The target is a SnoaL-like domain-containing protein from Pseudomonadota; the sequence shown may be a single domain of it.

Target sequence: MDKQALKQFIDDFYQAWKERDAEKIPTFYDKNLKAYSDFNEITLEDILNRLEFSQRKFAEVNYGIQEVFIDEEQGKVSVRMKQRHIPRDGSEPVKWDAIMLYTIANHKITELWMSFYPNADYLNNA

Starting binder sequence: MTLREVVLYYVKLKPKAENPDKAALAALAKAAEEGDEAIEKAIEKLDDDGKEDINFYKMIFNV

Predicted structure:
């Protein structure tokens, strides 16, 4: 995939997650996905369980994309973002910074590294 | 990130909920001063929704 196709793939992926579209989201991942959250191996089932939690607990989710780096030769996309999750119970928005590294081949995510850090001072820009 | 930090993050967010359990939030804040064992005991006294929230944050932040 060239750079434009990789960018479009990532935009479609984050749109699906913003919608929390349980039919569309699984279609972005390879069946043999290698996934890591804070260097711990996780499964696609774990990722889909996070989606299910989000659908039940959050009224809205926002992905504030800050930077995107694309290496089309290796099929790698790095994303730095700020995430804002609005609880259904009216509590304060849940906010964290995130860094993602994707490996994309054959229009599927084949490898994913995720890292999250809560930003307690991120109250004003959500 | 530590268990103490997760609990303090939770305690900071929940007072604005529609019906916050202020006694449970105060107990968690106090337990955070006492250590992980006190925190786990205070978590066990939360309702199912509170336990689920804490467990999700523990998972996301690798606690």
């Amino acid at each position: 995939m060239d750079k434009q196709a990789l960018k479009q793939f990532i935009d479609d992926f984050y749109q699906a997650w913003k919608e929390r579209d349980a039919e569309k989201i699984p279609t972005f991942y390879d069946k043999n996905l290698k996934a890591y959250s804070d260097f711990n191996e996780i499964t696609l089932e774990d990722i889909l369980n996070r989606l299910e939690f989000s659908q039940r607990k959050f009224a809205e989710v926002n992905y504030g994309i800050q930077e995107v780096f694309i290496d089309e030769e290796q099929g790698k996309v790095s994303v730095r973002m700020k995430q804002r999750h609005i609880p259904r119970d009216g509590s304060e928005p849940v906010k964290w910074d995130a860094i993602m590294l994707y490996t994309i081949a054959n229009h599927k995510i084949t490898e994913l590294w995720m890292s999250f850090y809560p930003n307690a001072d991120y109250l004003n820009n959500a | 990130m530590t268990l103490r930090e997760v609990v303090l993050y939770y305690v900071k967010l929940k007072p604005k909920a529609e019906n916050p359990d202020k006694a449970a939030l105060a107990a968690l804040a106090k337990a955070a001063e006492e250590g992980d064992e006190a925190i786990e005991k205070a978590i066990e006294k939360l309702d199912d929704d509170g336990k689920e929230d804490i467990n999700f944050y523990k998972m996301i932040f690798n606690v």

Everything that follows is computed, not measured: a structure prediction model supplied the poses, and a score of its predicted interfaces, not a laboratory assay, decided which designs counted as better or worse.

The first design combined L13→A + E52→N. In the starting binder, L13 sat in the first helix, where it packed against the target's E92 and shared a backbone-to-backbone hydrogen bond with it. E52, in the last helix, packed on the target's F53 and K57 and formed salt bridges with R56 and K57. Judged against the running best, which was still the starting binder, the L13→A + E52→N variant's predicted hold on the target was looser. The starting binder stayed in place. The model did not settle on a trustworthy position for either new residue, so there were no new contacts to read. A likely factor is that asparagine has no charge with which to answer two basic residues, while alanine offers less surface than leucine.

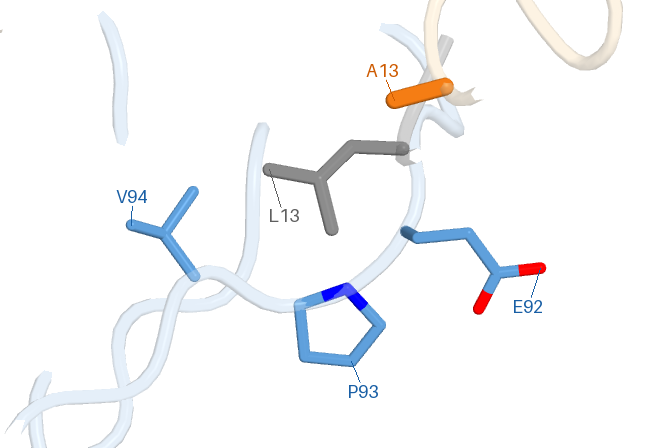
Close-up of L13→A near the target's E92, P93 and V94, with the old side chain in gray, the new one in orange and the target's residues in blue. The close-ups each come from a single predicted structure, whose polar contacts are dashed; the description keeps to bonds found in a majority of the models.

Next came D53→S + F61→W, again on the starting binder. D53, in the last helix, made a salt bridge with the target's K57. F61, in the tail after that helix, packed on the target's W96, F116, Y117 and P118. If D53→S + F61→W were made, binding to the target would probably be compromised, according to the prediction. The starting binder was kept. Neither replacement could be placed with confidence. Serine brings neither a charge for K57 nor much surface to pack with, which may have contributed; the tryptophan's share is unknown.

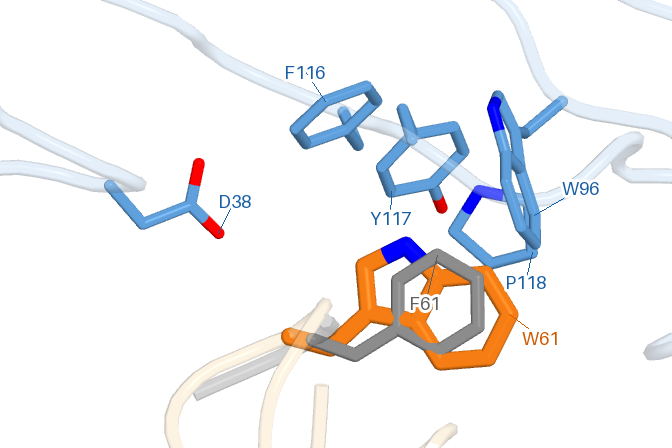
Close-up of F61→W, with the target's D38, W96, F116, Y117 and P118.

The third design returned to position 53 and added a neighbor: D53→Y + F56→R. D53 still had its salt bridge to the target's K57, and F56, also in the last helix, packed on the target's R50 and F53. The way I see it, D53→Y + F56→R was a large predicted loss for binding, and the starting binder remained the running best. The new side chains had no reliable placement. The plainest suspicion falls on charge: an arginine at 56 would sit near the target's own R50, and like charges repel.

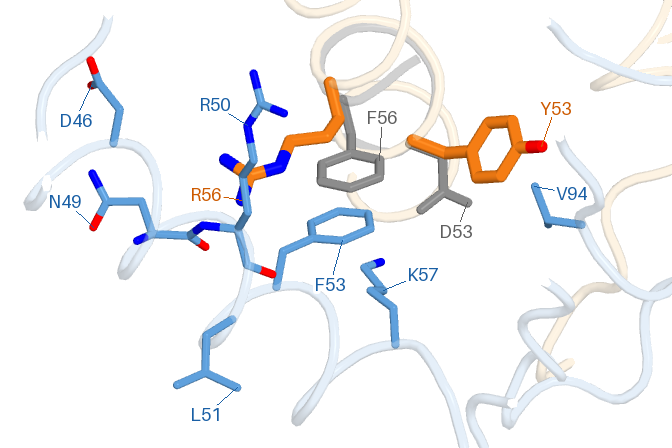
Close-up of F56→R and D53→Y, laid onto the earlier design's pose, with the target's R50, F53 and K57 among the residues drawn.

Then came E52→D + M59→Q. E52 had its packing on the target's F53 and K57 and its salt bridges to R56 and K57; M59, at the start of the tail, packed on the target's R50. Judged against the running best, the E52→D + M59→Q variant's predicted hold was neither firmer nor looser, so the starting binder was not replaced. D52 kept every one of E52's contacts, while Q59 made only marginal contact with R50. The binder's D49 also gained a backbone hydrogen bond to the target's K57. Aspartate carries the same negative charge as glutamate, which probably explains why the salt bridges survived.

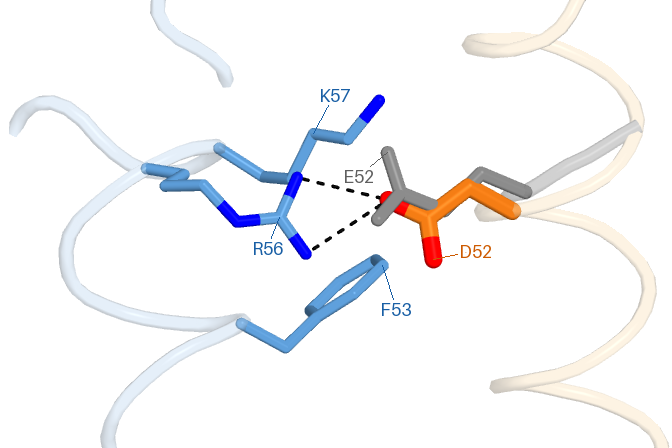
Close-up of E52→D, with the target's F53, R56 and K57.

The following design was G50→A + I60→P. G50, in the last helix, had no steady contact with the target. I60, in the tail, packed on the target's R50 and F116. If G50→A + I60→P were made, binding would probably be improved, and by a wide margin in the prediction. This pair was carried forward as the new running best. A50 still touched nothing steadily, while P60 packed on the target's W96 and F116. The binder's M1 and Y9 also came to pack on W96, though M59 lost R50 and F61 lost W96 and P118. Proline is rigid and alanine suits a helix better than glycine, so both may have steadied the binder, but the pair cannot be split.

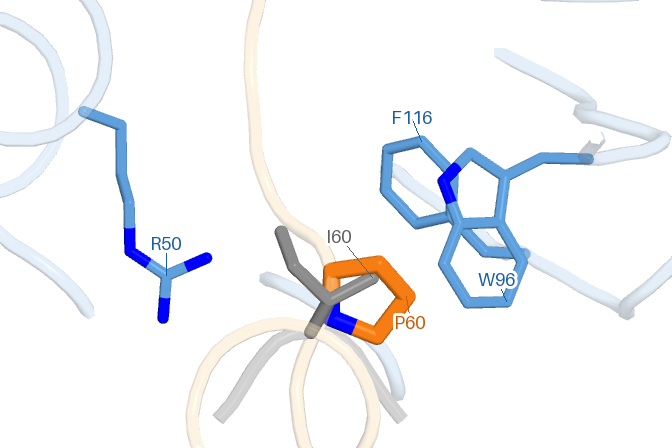
Close-up of I60→P, with the target's R50, W96 and F116.

On that new background, the next design was K12→G + F56→W. K12, in the first helix, packed on the target's Y122. F56 now packed on the target's R50, F53, F58 and W96. The way I see it, K12→G + F56→W was a large predicted loss for binding, so the running best did not change. W56 kept all of the phenylalanine's packing, added H85 and gained a backbone hydrogen bond to R50. G12, with no side chain, only grazed E92 and Y122. The contacts at 56 do not explain the drop; the lost lysine, and glycine's flexibility within a helix, may be part of it.

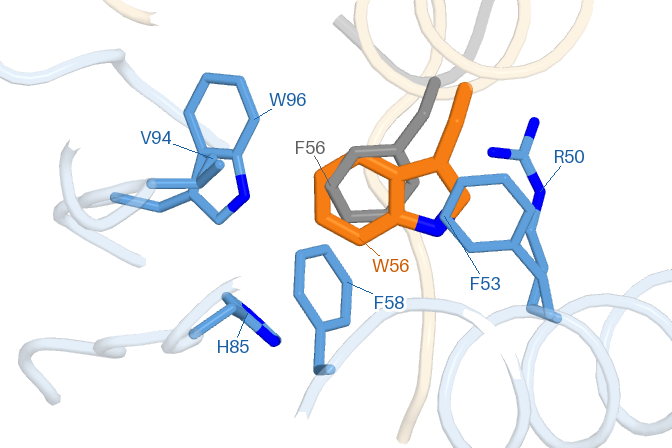
Close-up of F56→W, with the target's R50, F53, F58, H85, V94 and W96.

Position 12 came up again in K12→F + P60→L. K12 packed on the target's Y122, and P60 on W96 and F116. Judged against the running best, the K12→F + P60→L variant's predicted hold on the target was much looser, and the edits were dropped. Locally little seemed wrong: F12 kept Y122 and added N125, and L60 kept both of the proline's partners. But the whole pose shifted. M1 and Y9 lost their packing on the target's W96, and L13 lost Y122, while M59 regained R50 and F61 packed on W96 and Y117. The likeliest cost lay in that shift, not in the two positions' own contacts.

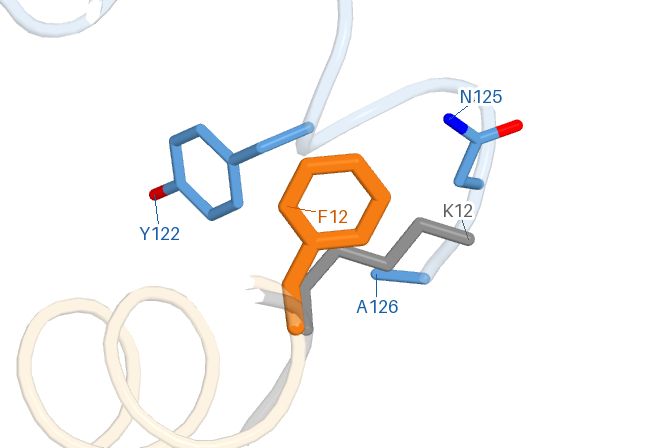
Close-up of K12→F, with the target's Y122, N125 and A126.

Next, two residues of the last helix both became glutamine: E52→Q + F56→Q. E52 packed on the target's F53 and bridged to R56 and K57; F56 packed on R50, F53, F58 and W96. If E52→Q + F56→Q were made, binding would probably be badly compromised, the model suggests, and the running best stood. No confident placement emerged for either glutamine. The side chain is polar but uncharged, so it can replace neither the salt bridges at 52 nor the aromatic surface at 56.

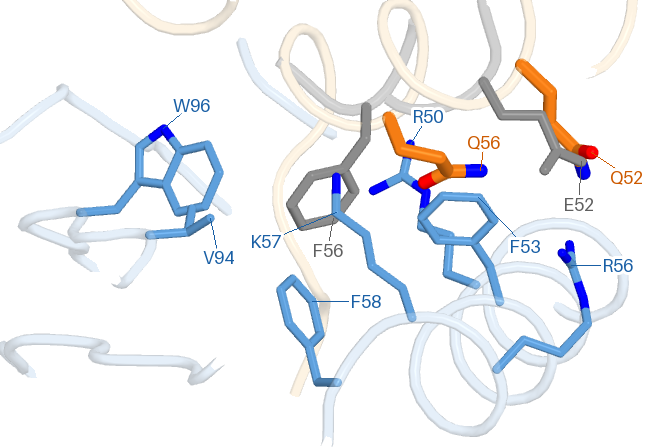
Close-up of F56→Q and E52→Q, with the target's R50, F53, R56, K57, F58, V94 and W96.

The next design kept both positions nonpolar: F56→L + P60→F. F56 had the same four partners on the target, R50, F53, F58 and W96, and P60 packed on W96 and F116. The way I see it, F56→L + P60→F was a large predicted loss for binding, and neither mutation was kept. The model was unsure where both new side chains belonged. Leucine is greasy but has no aromatic ring, and phenylalanine lacks proline's rigidity; either difference could matter.

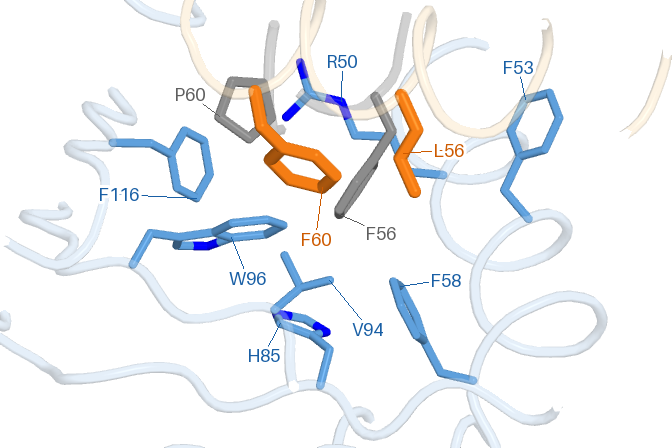
Close-up of P60→F and F56→L, with the target's R50, F53, F58, H85, V94, W96 and F116.

Attention moved to the first helix with K12→R + K14→Y. K12 packed on the target's Y122, and K14 formed a salt bridge with the target's D89. Judged against the running best, the K12→R + K14→Y variant's predicted hold was much looser, so the design before it stayed. Neither new residue had a dependable position. Tyrosine cannot supply the positive charge that D89 was paired with, a plausible cause. Arginine does keep lysine's charge, so its part is less clear.

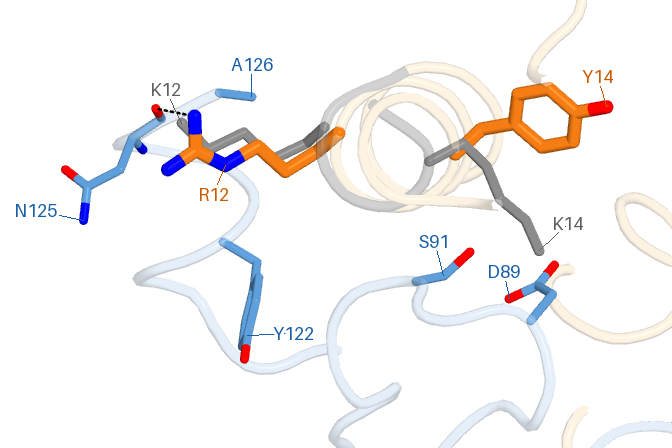
Close-up of K12→R and K14→Y, with the target's D89, S91, Y122, N125 and A126.

Then came K16→H + D53→W. K16, near the end of the first helix, packed on the target's E92 and bridged to it. D53 bridged to the target's K57 but also lay close to D89, another negative charge. If K16→H + D53→W were made, binding would probably be improved, the prediction says, and the pair became the new running best. H16 still packed on E92, without the salt bridge. W53 packed on the target's F53, K57, F58 and P87, and K14 gained packing and a hydrogen bond with S91. Y57 lost W96, and N62 lost its hydrogen bond to Q83. Tryptophan's broad aromatic surface may have made up for the lost charge at 53, though the histidine's share is unknown.

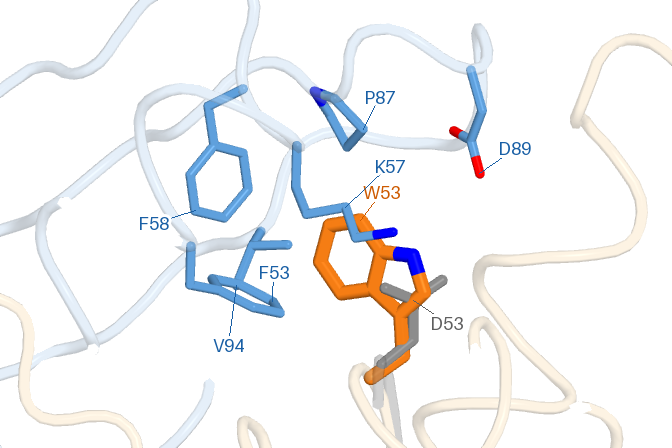
Close-up of D53→W, with the target's F53, K57, F58, P87, D89 and V94.

With those mutations in place, the next design was Y9→L + K14→R. Y9, in the first helix, packed on the target's W96, P118 and Y122, and its side chain hydrogen-bonded to the backbone of K95. K14 had its salt bridge to D89 plus packing and a hydrogen bond with S91. The way I see it, Y9→L + K14→R was a large predicted loss for binding; the running best was unchanged. L9 kept W96 and Y122 but lost P118 and the bond to K95. R14 kept its salt bridge and hydrogen bond, losing only the packing on S91. Leucine has no polar group with which to replace tyrosine's hydrogen bond, a reasonable partial explanation.

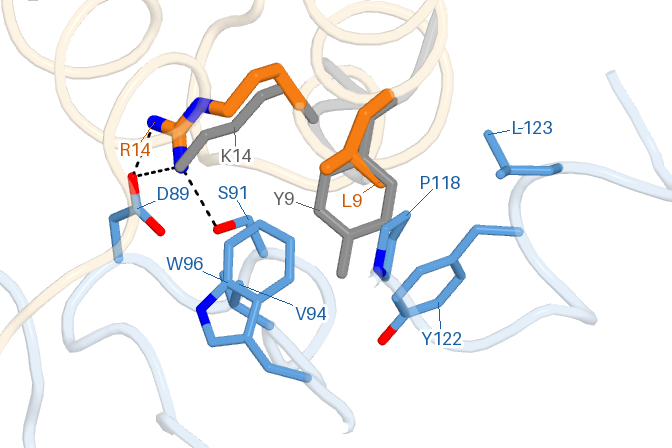
Close-up of Y9→L and K14→R, with the target's D89, S91, V94, W96, P118, Y122 and L123.

The same two positions changed again in Y9→H + K14→E. The old contacts were as before: Y9 on W96, P118, Y122 and the K95 backbone, K14 on D89 and S91. Judged against the running best, the Y9→H + K14→E variant's predicted hold on the target was much looser, and it was set aside. Its new side chains could not be located with confidence. Glutamate reverses the charge facing the target's D89, putting negative near negative, which is a likely contributor.

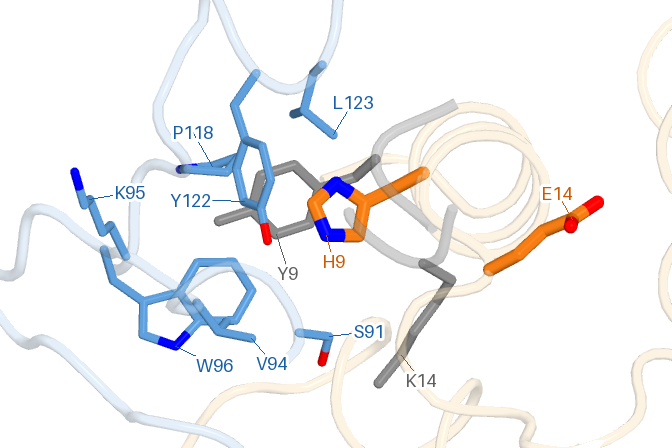
Close-up of Y9→H and K14→E, with the target's S91, V94, K95, W96, P118, Y122 and L123.

Methionine was then placed in both helices: K12→M + D49→M. K12 packed on the target's Y122; D49, in the last helix, bridged to the target's K57 while lying close to D89. If K12→M + D49→M were made, binding would probably be badly compromised, on the model's evidence, so nothing was carried forward. Both methionines lacked a reliable placement. An uncharged side chain at 49 cannot pair with K57, which may account for part of the loss.

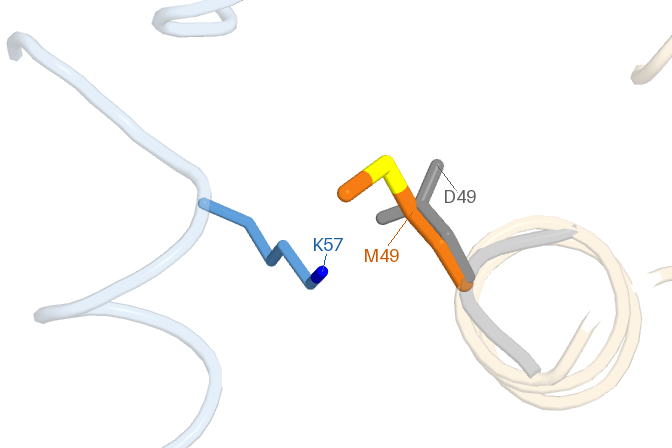
Close-up of D49→M, laid onto the earlier design's pose, with the target's K57.

The next design undid one accepted mutation and added a new one: W53→D + F56→Y. W53 packed on the target's F53, K57, F58 and P87, and F56 on R50, F53 and F58. The way I see it, W53→D + F56→Y was a predicted gain for binding, and it became the running best. D53 recovered its salt bridge to K57, again close to D89. Y56 kept the phenylalanine's partners, regained W96 and hydrogen-bonded to it. Elsewhere, M1 packed on the target's Y117, E5 hydrogen-bonded to it and Y57 packed on W96, while K14 lost S91. Tyrosine keeps the aromatic ring and adds a hydroxyl, which may have helped, but the two mutations cannot be separated.

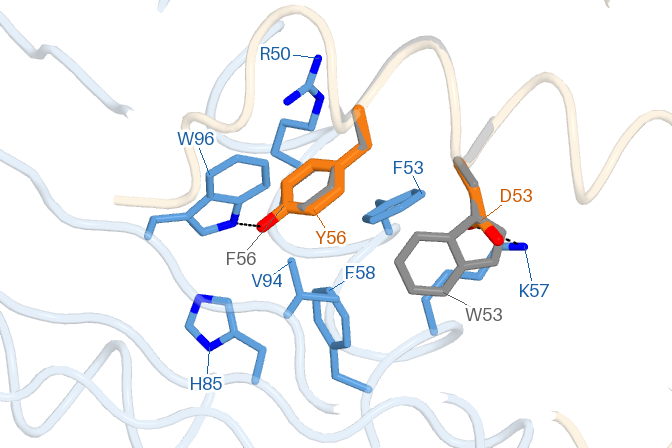
Close-up of F56→Y and W53→D, with the target's R50, F53, K57, F58, H85, V94 and W96.

Now came Y9→L + D53→A. Y9 packed on the target's W96, P118 and Y122 and hydrogen-bonded to the K95 backbone; D53 bridged to K57. Judged against the running best, the Y9→L + D53→A variant's predicted hold was much looser, and the earlier design was retained. The model gave no firm position for either residue. Leucine cannot make tyrosine's side-chain hydrogen bond, and alanine offers neither charge nor much surface, so both may have cost something.

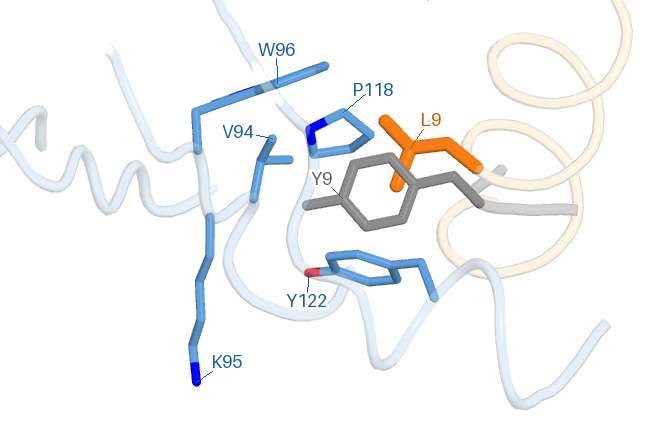
Close-up of Y9→L, with the target's V94, K95, W96, P118 and Y122.

H16→K + M59→Y followed. H16 packed on the target's E92 and hydrogen-bonded to it. M59 packed on the target's S37 and N40, and its backbone hydrogen-bonded to R50. If H16→K + M59→Y were made, predicted binding would probably be untouched, and the running best was not replaced. K16 still packed on E92 but lost the hydrogen bond; Y59 kept only the backbone bond to R50. That bond does not depend on the side chain, which may be why position 59 tolerated the change.

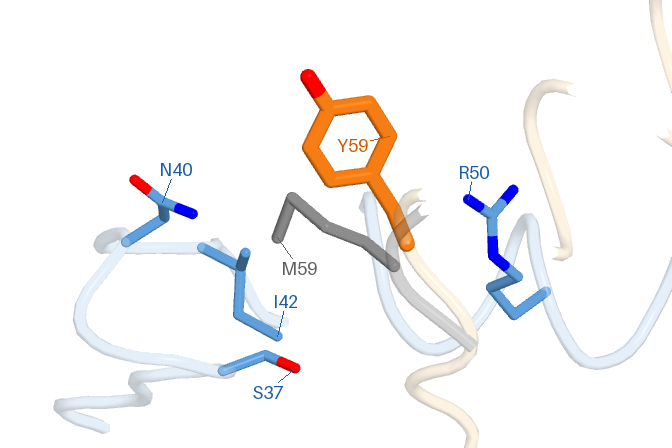
Close-up of M59→Y, with the target's S37, N40, I42 and R50.

The last design was Y9→I + L13→M. Y9 had its three packing partners and its bond to the K95 backbone; L13 packed on the target's E92, V94 and Y122 and shared the backbone-to-backbone bond with E92. The way I see it, Y9→I + L13→M was a large predicted loss for binding, so it was not adopted. I9 held P118 and Y122 but lost W96 and K95. M13 kept the backbone bond and exchanged Y122 for S91. M1 and E5 lost Y117, A17 lost S91, and Y56 gained a backbone bond to R50. Isoleucine has neither tyrosine's ring nor its hydroxyl, the simplest reading of the losses at 9.

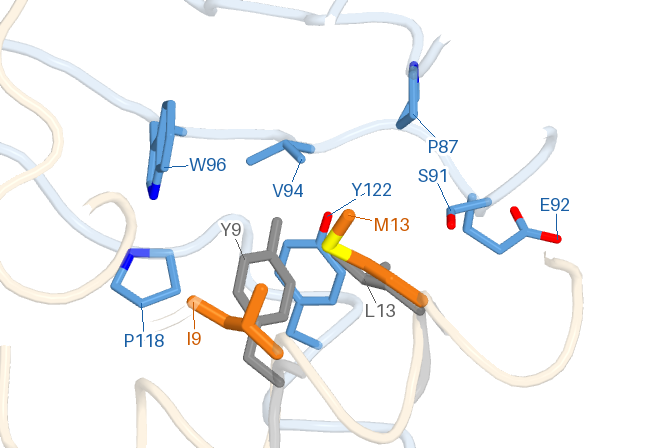
Close-up of L13→M and Y9→I, with the target's P87, S91, E92, V94, W96, P118 and Y122.

The overall best was therefore the design that brought in W53→D + F56→Y. It differs from the starting binder by K16→H, G50→A, F56→Y and I60→P, and its predicted binding was far better than the start's.

Final binder sequence: MTLREVVLYYVKLKPHAENPDKAALAALAKAAEEGDEAIEKAIEKLDDDAKEDINYYKMPFNV

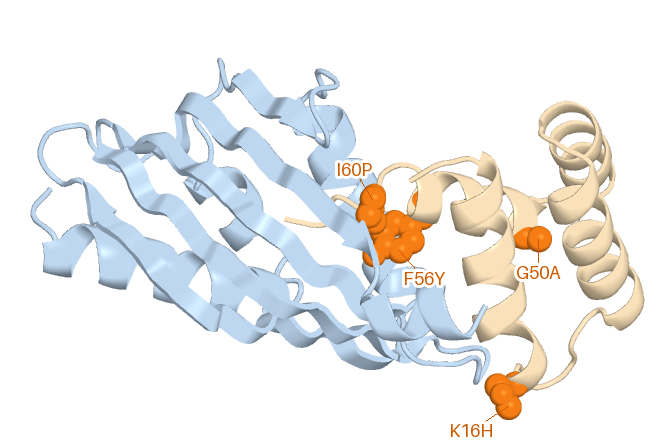
The whole final complex, with the target in pale blue, the binder in pale orange and the side chains that differ from the start as orange spheres.

What does this target want from a binder? Mutations always came in pairs, so each lesson is a lean, not a proof. In the first helix, the predictions favor tyrosine at 9, which reaches W96, P118, Y122 and the K95 backbone; leucine, histidine and isoleucine all appeared in much weaker designs. They favor lysine at 12, against Y122, where glycine, phenylalanine, arginine and methionine fared no better, for reasons the contacts leave unclear. Leucine at 13 looks worth keeping, as does lysine at 14, facing D89; a negative charge there is best avoided. Position 16, beside E92, seems tolerant of histidine or lysine.

In the last helix, the target's basic R56 and K57 call for acids at 49 and 52, and at 52 aspartate seems as good as glutamate. Position 53 is less settled: aspartate and tryptophan both appeared in improved designs, while serine, alanine and tyrosine appeared only in weaker ones. Position 56 faces R50, F53, F58 and W96 and favors an aromatic residue, tyrosine above all; tryptophan remains doubtful, and arginine, glutamine and leucine are poor bets. In the tail, proline at 60 is favored over leucine or phenylalanine, phenylalanine at 61 is the safer choice over tryptophan, and 59 appears forgiving. Above all, keep charges opposite to the target's, and do not assume that preserved local contacts mean a preserved interface.